Q: The target is a bacterial CdiA-CT RNase A domain-containing protein from Bacillus.

Target sequence: MKRHVGKTDEELSQRLKKDLKITGSSTFKDRATAEKVASEVLKDPKNIKKVEKWLSDPKSRPTLALRYKGNGDVLGRSIERGSNTAEDVTNAKIVLKKGKDGEYILTGYPIK

Starting minibinder: MISRREFREIVRAYAENMLETTEDAYRAGAISEEEAAELLARDFRDLLRFAEELREMLEEEEQ

Predicted structure:
């Protein structure tokens, strides 16, 4: 979460130059946006059902990916490898992981 | 209770999911190379703990 908040287009571009294996670099526009997205994802009734099923099964996989389908409002910016231009992005992905003290957000980032 | 075959299949799926999740996050630029390495170390410990706990569910094998 920290690495996906408030980065400039230059910082996104520098990350692509540094890490040749990544396919993109993205940022939420600010922490409030990232927190709102995470909250809305976790409060969505469909996602609550998925999380409950996932947690209730002791044999289930250690991570669960949840998608946030936005309403067109800009959540942040992204640069894909092969592009020289950052673009506005309106959706997001939140990844949860099982831990010894309960589930937690492993990572989250905006996507197209 | 689970069989030894089920145990192996469940542990493999668990390991594949955590490794794939870390790799996907890294390729998406969501985590740094340093964070990916730290997660892999934690993933190994989590996998061992999971496997040990799951082993308690094994059935006694019949010959």
């Amino acid at each position: 979460m920290k690495r996906h908040v408030g980065k400039t287009d230059e910082e996104l571009s520098q990350r692509l130059k540094k890490d040749l294996k990544i396919t993109g670099s993205s940022t939420f526009k600010d922490r409030a946006t990232a927190e709102k997205v995470a909250s809305e994802v976790l409060k969505d009734p469909k996602n609550i059902k998925k999380v409950e099923k996932w947690l209730s099964d002791p044999k289930s996989r250690p991570t669960l990916a949840l998608r946030y389908k936005g309403n067109g409002d800009v959540l942040g910016r992204s640069i894909e490898r092969g592009s020289n231009t950052a673009e506005d992005v309106t959706n997001a992905k939140i990844v949860l992981k099982k831990g010894k003290d309960g589930e937690y957000i492993l990572t989250g980032y905006p996507i197209k | 209770m689970i069989s030894r075959r089920e145990f192996r299949e469940i542990v493999r799926a668990y390991a594949e999911n955590m490794l794939e999740t870390t790799e996907d996050a890294y390729r998406a630029g969501a985590i740094s190379e340093e964070e990916a390495a730290e997660l892999l170390a934690r993933d190994f410990r989590d996998l061992l703990r999971f496997a040990e706990e799951l082993r308690e569910m094994l059935e006694e094998e019949e010959q």

A: All structures and outcomes here are computed predictions, not laboratory measurements.

Q: The first round edits the binder with A13R and Y26S. A13 grazes target R61, while Y26 rests against target D19, K21 and I22. What happens?

A: The variant is predicted to bind worse, so the starting design stays. It has no reliable pose. Serine probably cannot cover the patch that tyrosine does, though A13R may also contribute.

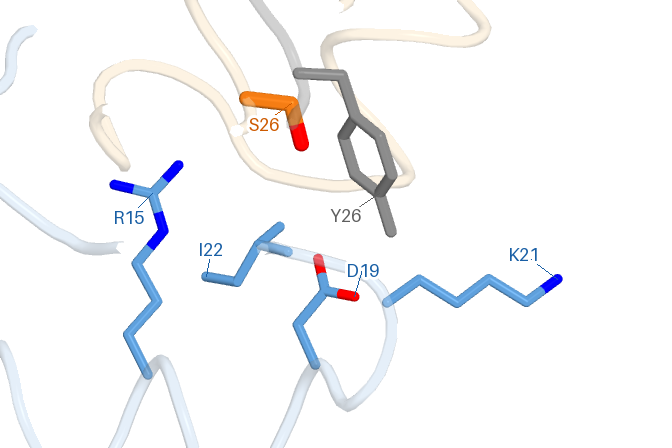
Y26S near target R15, D19, K21 and I22, with the old side chain gray, the new one orange and target residues blue. Throughout, dashed lines are the polar contacts of just the one model drawn; the text follows the consensus of the predictions, so the two can differ.

Q: What about R27G and R49E? R27 hydrogen-bonds to the backbone of target K21 and, through its own backbone, to T23. R49 brushes target K100.

A: Predicted binding is about the same, and neither edit is kept. G27 retains the T23 bonds and adds a backbone bond to target G24, suggesting that this position works largely through its main chain. E49 has no steady contact, and binder D24 gains a salt bridge to target K93.

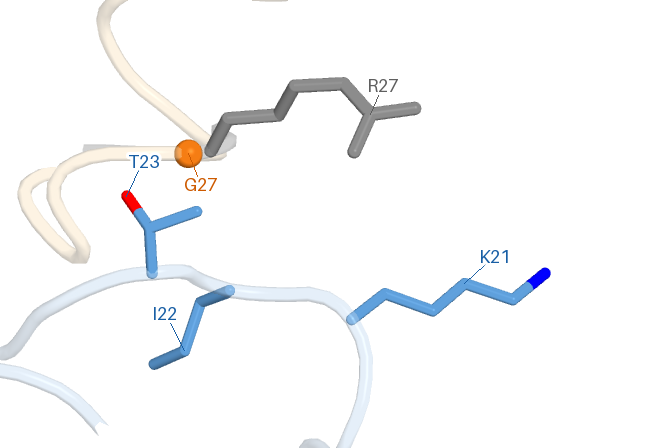
R27G beside target K21, I22 and T23.

Q: Next come I10E, A30Y and L54Q. I10 packs against target K59, which L54 only skims. Loop residue A30 lies against target H4 and Y109, with a backbone bond to H4.

A: This is inferior to the starting design by the score and is dropped. Its placement is uncertain. Tyrosine may crowd the loop, or the polar replacements may weaken the packing around K59.

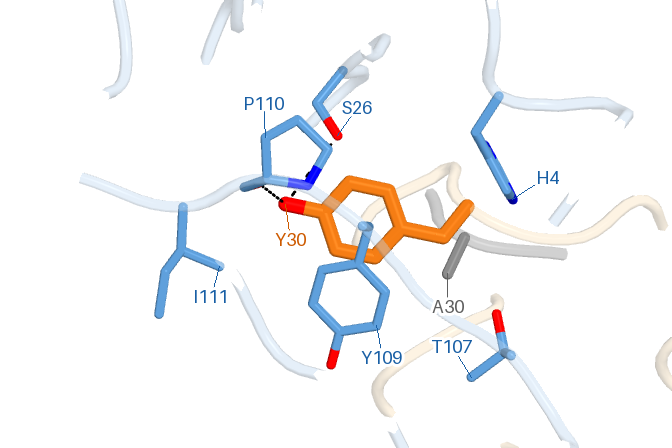
A30Y among target H4, S26, T107, Y109, P110 and I111.

Q: And I10D, Y14L and I31Q? I10 leans on target K59, Y14 lies against target R61 and P62, and I31's backbone bonds to target R15.

A: Predicted binding is weaker, so the start stands. No dependable pose emerges. Both acids tried at position 10 belong to weaker designs, hinting that nonpolar contact matters there, but neither was tried alone.

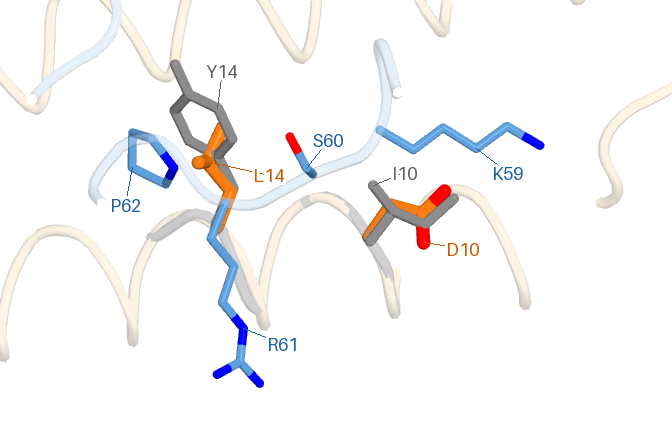
Y14L and I10D, overlaid on the earlier design's pose, with target K59, S60, R61 and P62.

Q: Now E33Q, E35H and M57L. E33 sits near the like-charged target D19, E35 forms a salt bridge with target R3, and M57 just reaches target K59.

A: The variant is predicted to bind worse and is set aside. Its contacts cannot be read with confidence. Losing the R3 salt bridge may cost more than easing the D19 repulsion gains.

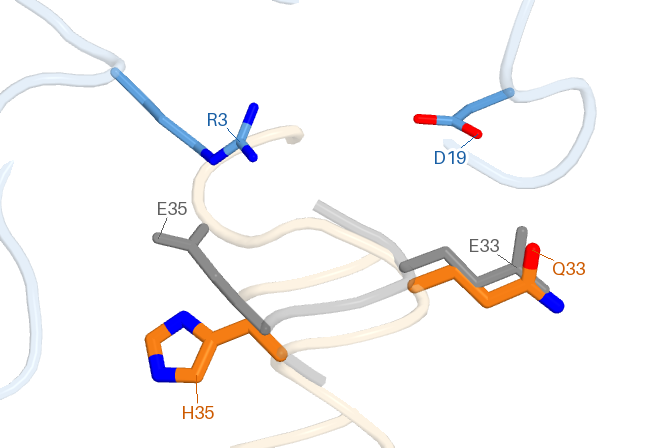
E35H and E33Q with target R3 and D19.

Q: What do E9R and M57E do? E9 has no steady partner on the target, and M57 has only that light contact with K59.

A: The pair is superior by the score and becomes the best design so far. E57 forms a salt bridge with target K59, and binder L54 now packs against the same lysine, though binder R27 loses its bond to target K21. Since R9 makes no steady contact, the new charge pair is the likelier cause.

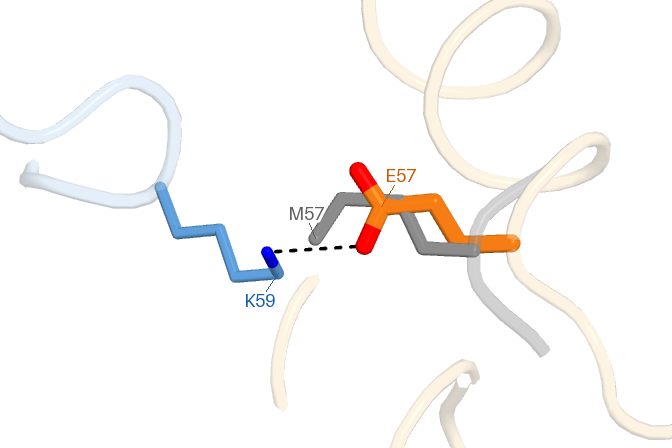
M57E next to target K59.

Q: On that design come D24E, A25V and R42E. The binder's D24 has no steady contact, A25 grazes target T107, and R42 grazes target Y104.

A: Predicted binding is much stronger, and all three carry forward. V25 packs against T107, E42 hydrogen-bonds to Y104, and E24 lightly touches target K93. Binder A30 adds a backbone bond to T107, while binder Y14 and Y26 gain packing on target S60 and K21, respectively. Valine plausibly fills a gap and acids suit this lysine-rich sheet, but the credit cannot be divided.

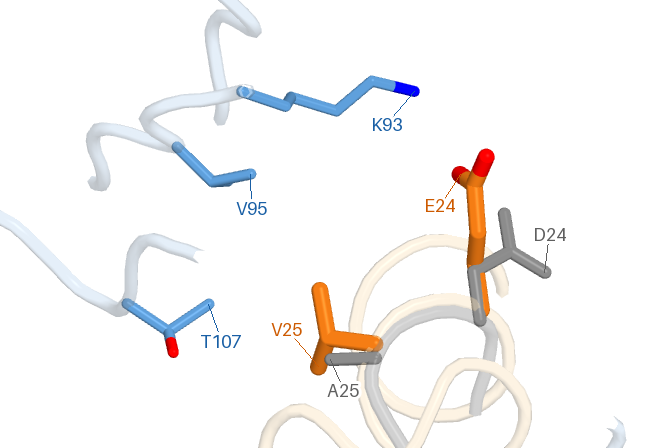
A25V and D24E with target K93, V95 and T107.

Q: How about I10L and A51V? I10 packs against target K59, while A51 has no lasting target contact.

A: The design is predicted to bind better, and both edits stay. L10 still meets K59, and V51 has no target partner. Binder Y14, M18 and R49 actually lose packing on target S60, P62 and K100, respectively, so the contacts don't explain the gain.

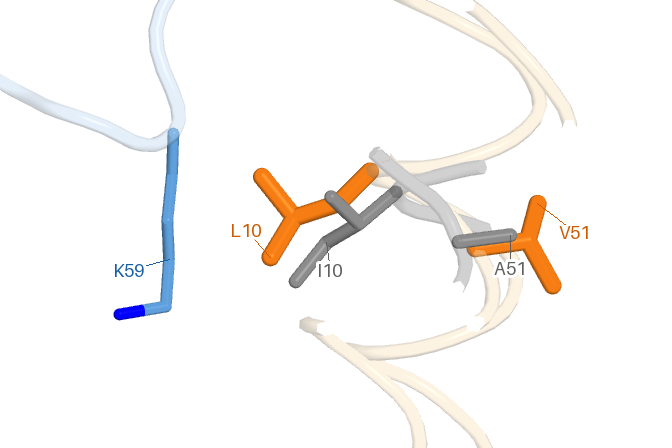
I10L and A51V with target K59.

Q: Then N17E and A30Q. N17 hydrogen-bonds to target T63, including its backbone, and packs against R61 and P62. A30 nestles against target T107 and Y109, with backbone bonds to H4 and T107.

A: This is far inferior to the best design so far by the score and is discarded. Its pose is unresolved. Glutamate lacks asparagine's side-chain hydrogen-bond donor, and glutamine may overfill the loop site; either could be responsible.

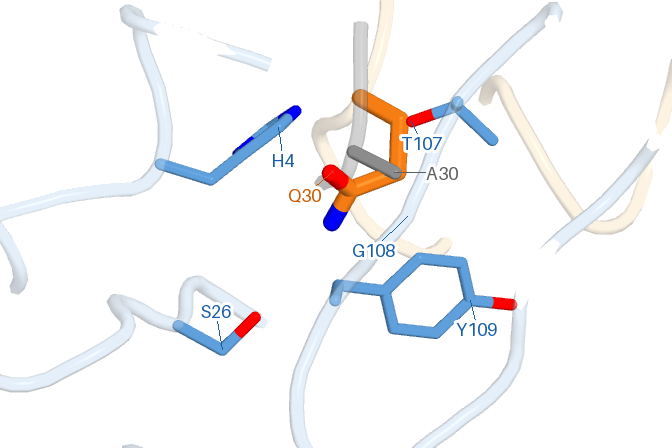
A30Q among target H4, S26, T107, G108 and Y109.

Q: What of A30V with E38L? A30 has those same H4, T107 and Y109 contacts, and E38 has no steady hold on the target.

A: Predicted binding is weaker, and neither is adopted. V30 packs against target H4, T107 and Y109 but loses the backbone bond to T107. L38 makes no steady contact. Even a modestly larger side chain seems to displace the loop, consistent with the tyrosine and glutamine variants.

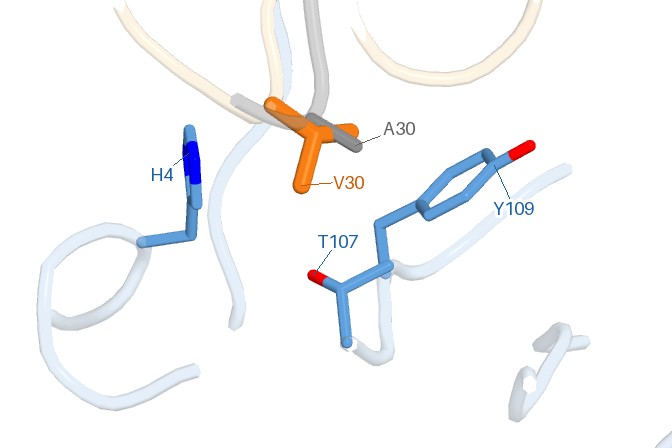
A30V against target H4, T107 and Y109.

Q: The next round has N17Y, T21Q and R27W. Binder N17 and T21 both hydrogen-bond to target T63, and R27's backbone bonds to target T23.

A: It is predicted to bind much worse and is not kept. The binder cannot be placed reliably. Enlarging both T63 partners may break their bonds, although tryptophan's effect cannot be separated out.

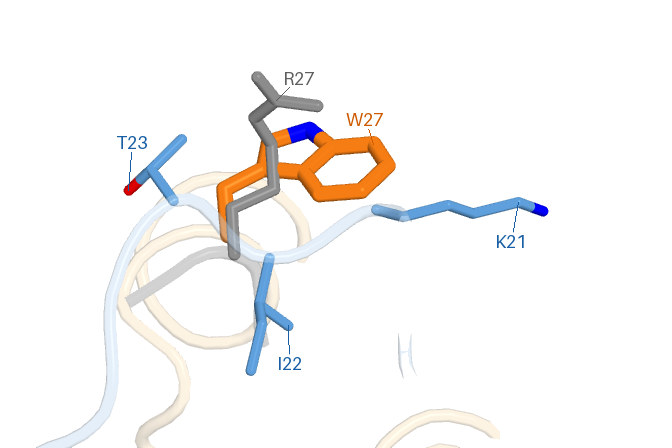
R27W near target K21, I22 and T23.

Q: And T21M, G29H and S32H? T21 bonds to and packs against target T63. G29's backbone bonds to target R15, which S32 brushes.

A: Predicted binding is far weaker, so these are dropped too. There is no trustworthy pose. Methionine lacks threonine's hydroxyl, and the turn may need a backbone shape that glycine adopts more easily than histidine.

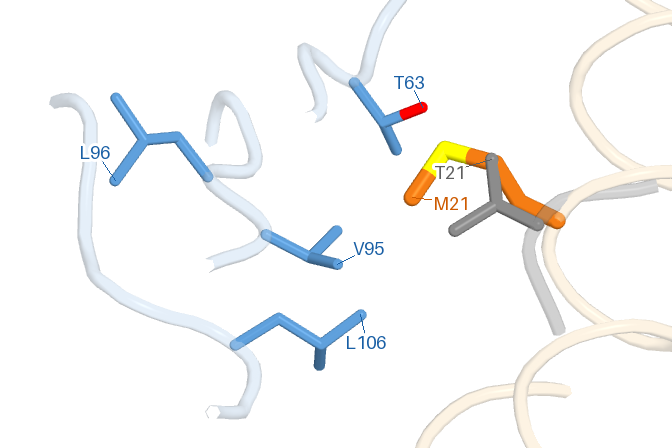
T21M, overlaid on the earlier design's pose, with target T63, V95, L96 and L106.

Q: What about T21L, Y26H and R27I? T21 holds target T63, Y26 bonds to target D19 and covers D19, K21 and I22, and R27's backbone bonds to target T23.

A: The variant is far inferior by the score and is left behind, its pose uncertain. Every T21 replacement has come in a much weaker design, suggesting a need for a small hydroxyl side chain, though other edits always came along.

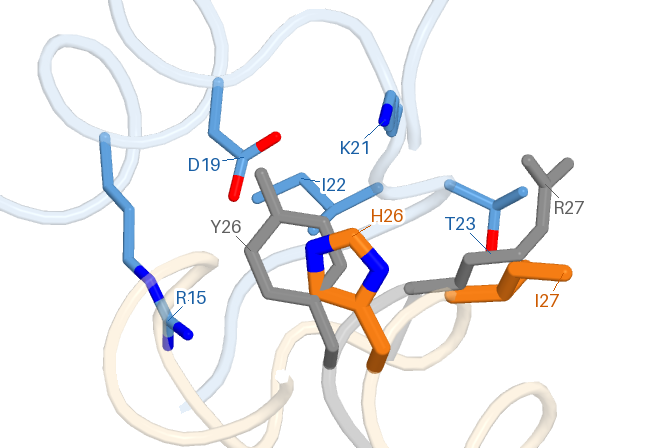
R27I and Y26H with target R15, D19, K21, I22 and T23.

Q: Now M18R and S32T. M18 only skims target P62, and S32 only skims target R15.

A: The pair is predicted to bind much worse and is rejected. No clear pose results, and such light contacts don't explain the drop. Arginine may be repelled by nearby target lysines, or threonine may disturb the loop.

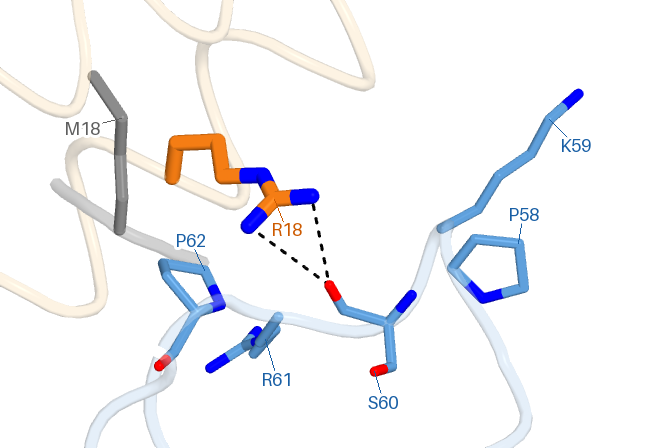
M18R near target P58, K59, S60, R61 and P62.

Q: How do Y14L and E42D fare? Y14 rests on target P62, and E42 hydrogen-bonds to target Y104.

A: Predicted binding is much weaker, and the best design so far stands. L14 packs against target K59 instead, and the shorter D42 has no steady contact. Binder N17 also loses its P62 packing and T63 bonds. The aromatic ring may help seat the helix, while aspartate probably falls short of Y104.

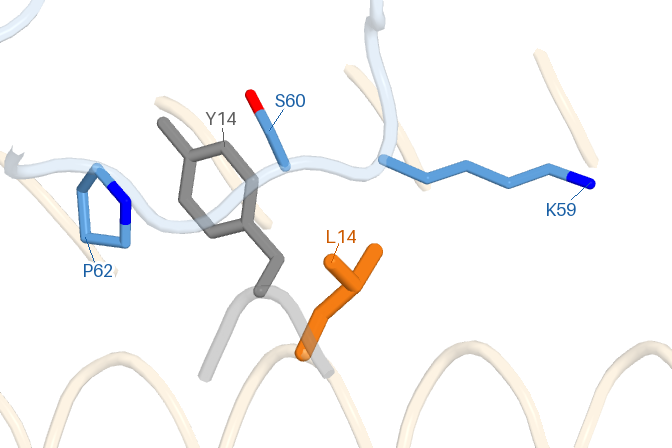
Y14L with target K59, S60 and P62.

Q: Next are E38R, D43G and E53F. D43 forms a salt bridge with target K97, while E38 and E53 have no steady target contact.

A: This is superior by the score, and all three join the best design so far. F53 packs against target P58, while R38 and G43 have no steady partners. Binder M18 gains packing on target P62 and K97, and binder R27 on target T23. Aromatic rings suit proline, so this added packing may outweigh the lost salt bridge.

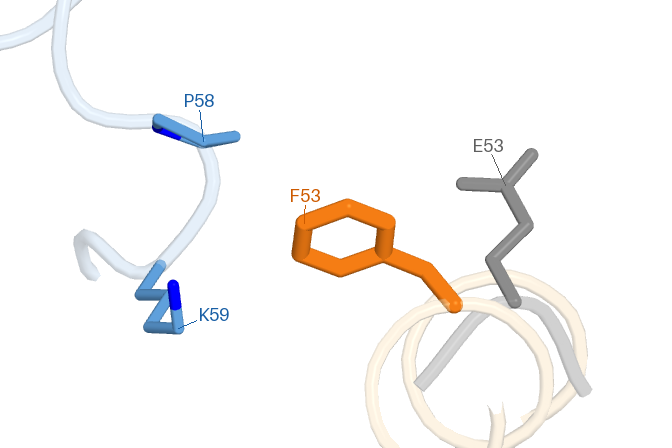
E53F beside target P58 and K59.

Q: What follows from I2M, V25A and A28N? Binder I2, V25 and A28 pack against target K59, T107 and Y109, respectively.

A: The variant is predicted to bind worse and is not retained. M2 and N28 keep those contacts, but A25 merely grazes T107 and Y109. Binder A30 loses its T107 bond, and binder R27 and L39 lose packing on target T23 and K97, respectively. The T107 bond arrived with valine and leaves with it, suggesting that V25 helps position the loop.

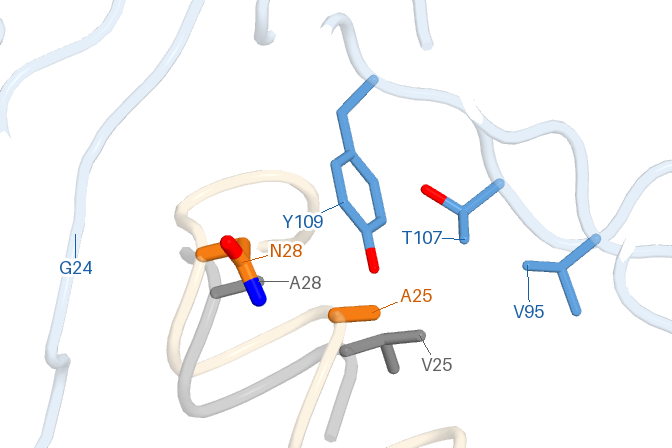
A28N and V25A with target G24, V95, T107 and Y109.

Q: And N17H with E42A? N17 bonds to target T63 and packs against R61 and P62. E42 now pairs with target K97 as well as bonding to Y104.

A: It is inferior by the score, and both edits are dropped. H17 preserves asparagine's contacts and adds packing on T63, whereas A42 loses both partners. Binder R27 also loses a backbone bond to target G24. The missing glutamate is the likelier cause.

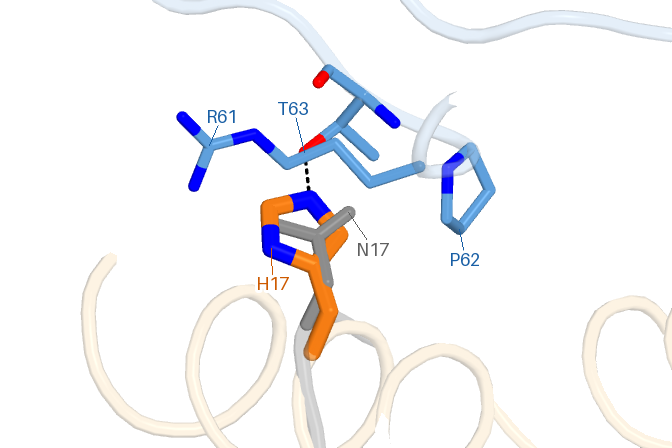
N17H with target R61, P62 and T63.

Q: Which design is best overall?

A: The one carrying E9R, I10L, D24E, A25V, E38R, R42E, D43G, A51V, E53F and M57E. It has a confidently modelled interface and is predicted to bind far better than the start.

Final sequence: MISRREFRRLVRAYAENMLETTEEVYRAGAISEEEAARLLAEGFRDLLRFVEFLREELEEEEQ

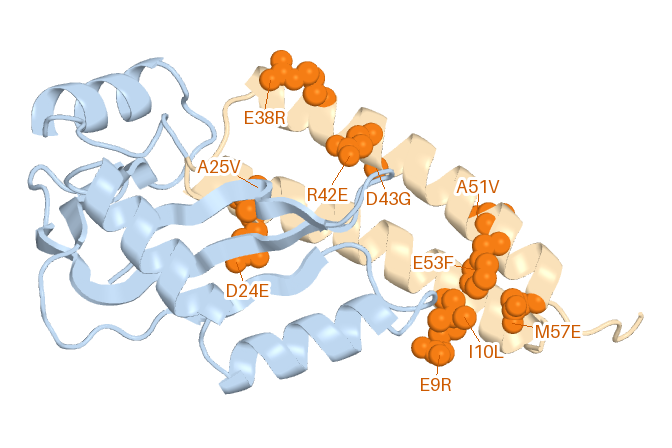
The final complex, with the target pale blue, the binder pale orange and side chains changed from the start as orange spheres.

Q: What does this target want from a binder?

A: The predictions favor acids facing its lysines: binder E24 at target K93, E42 and D46 at K97, and E57 at K59. Position 42 seems to need glutamate's reach, which also serves target Y104.

They favor nonpolar packing too, with binder L10, F50 and L54 around target K59, F53 on P58, Y14 and M18 on P62, V25 on T107 and L39 on L106. Compact hydrogen-bonding residues at binder 17 and 21 hold target T63, and binder Y26 covers target D19, K21 and I22. Binder positions 27 to 31 bond through their backbone to target H4, R15, T23, G24 and T107, and appear best served by keeping G29 and A30 small.

The predictions lean against bulk in that loop, replacing T21, acids at 10, arginine at 18, and shrinking the side chains at 14, 25, 26 or 42. Because the edits came in groups, each of these preferences remains an inference.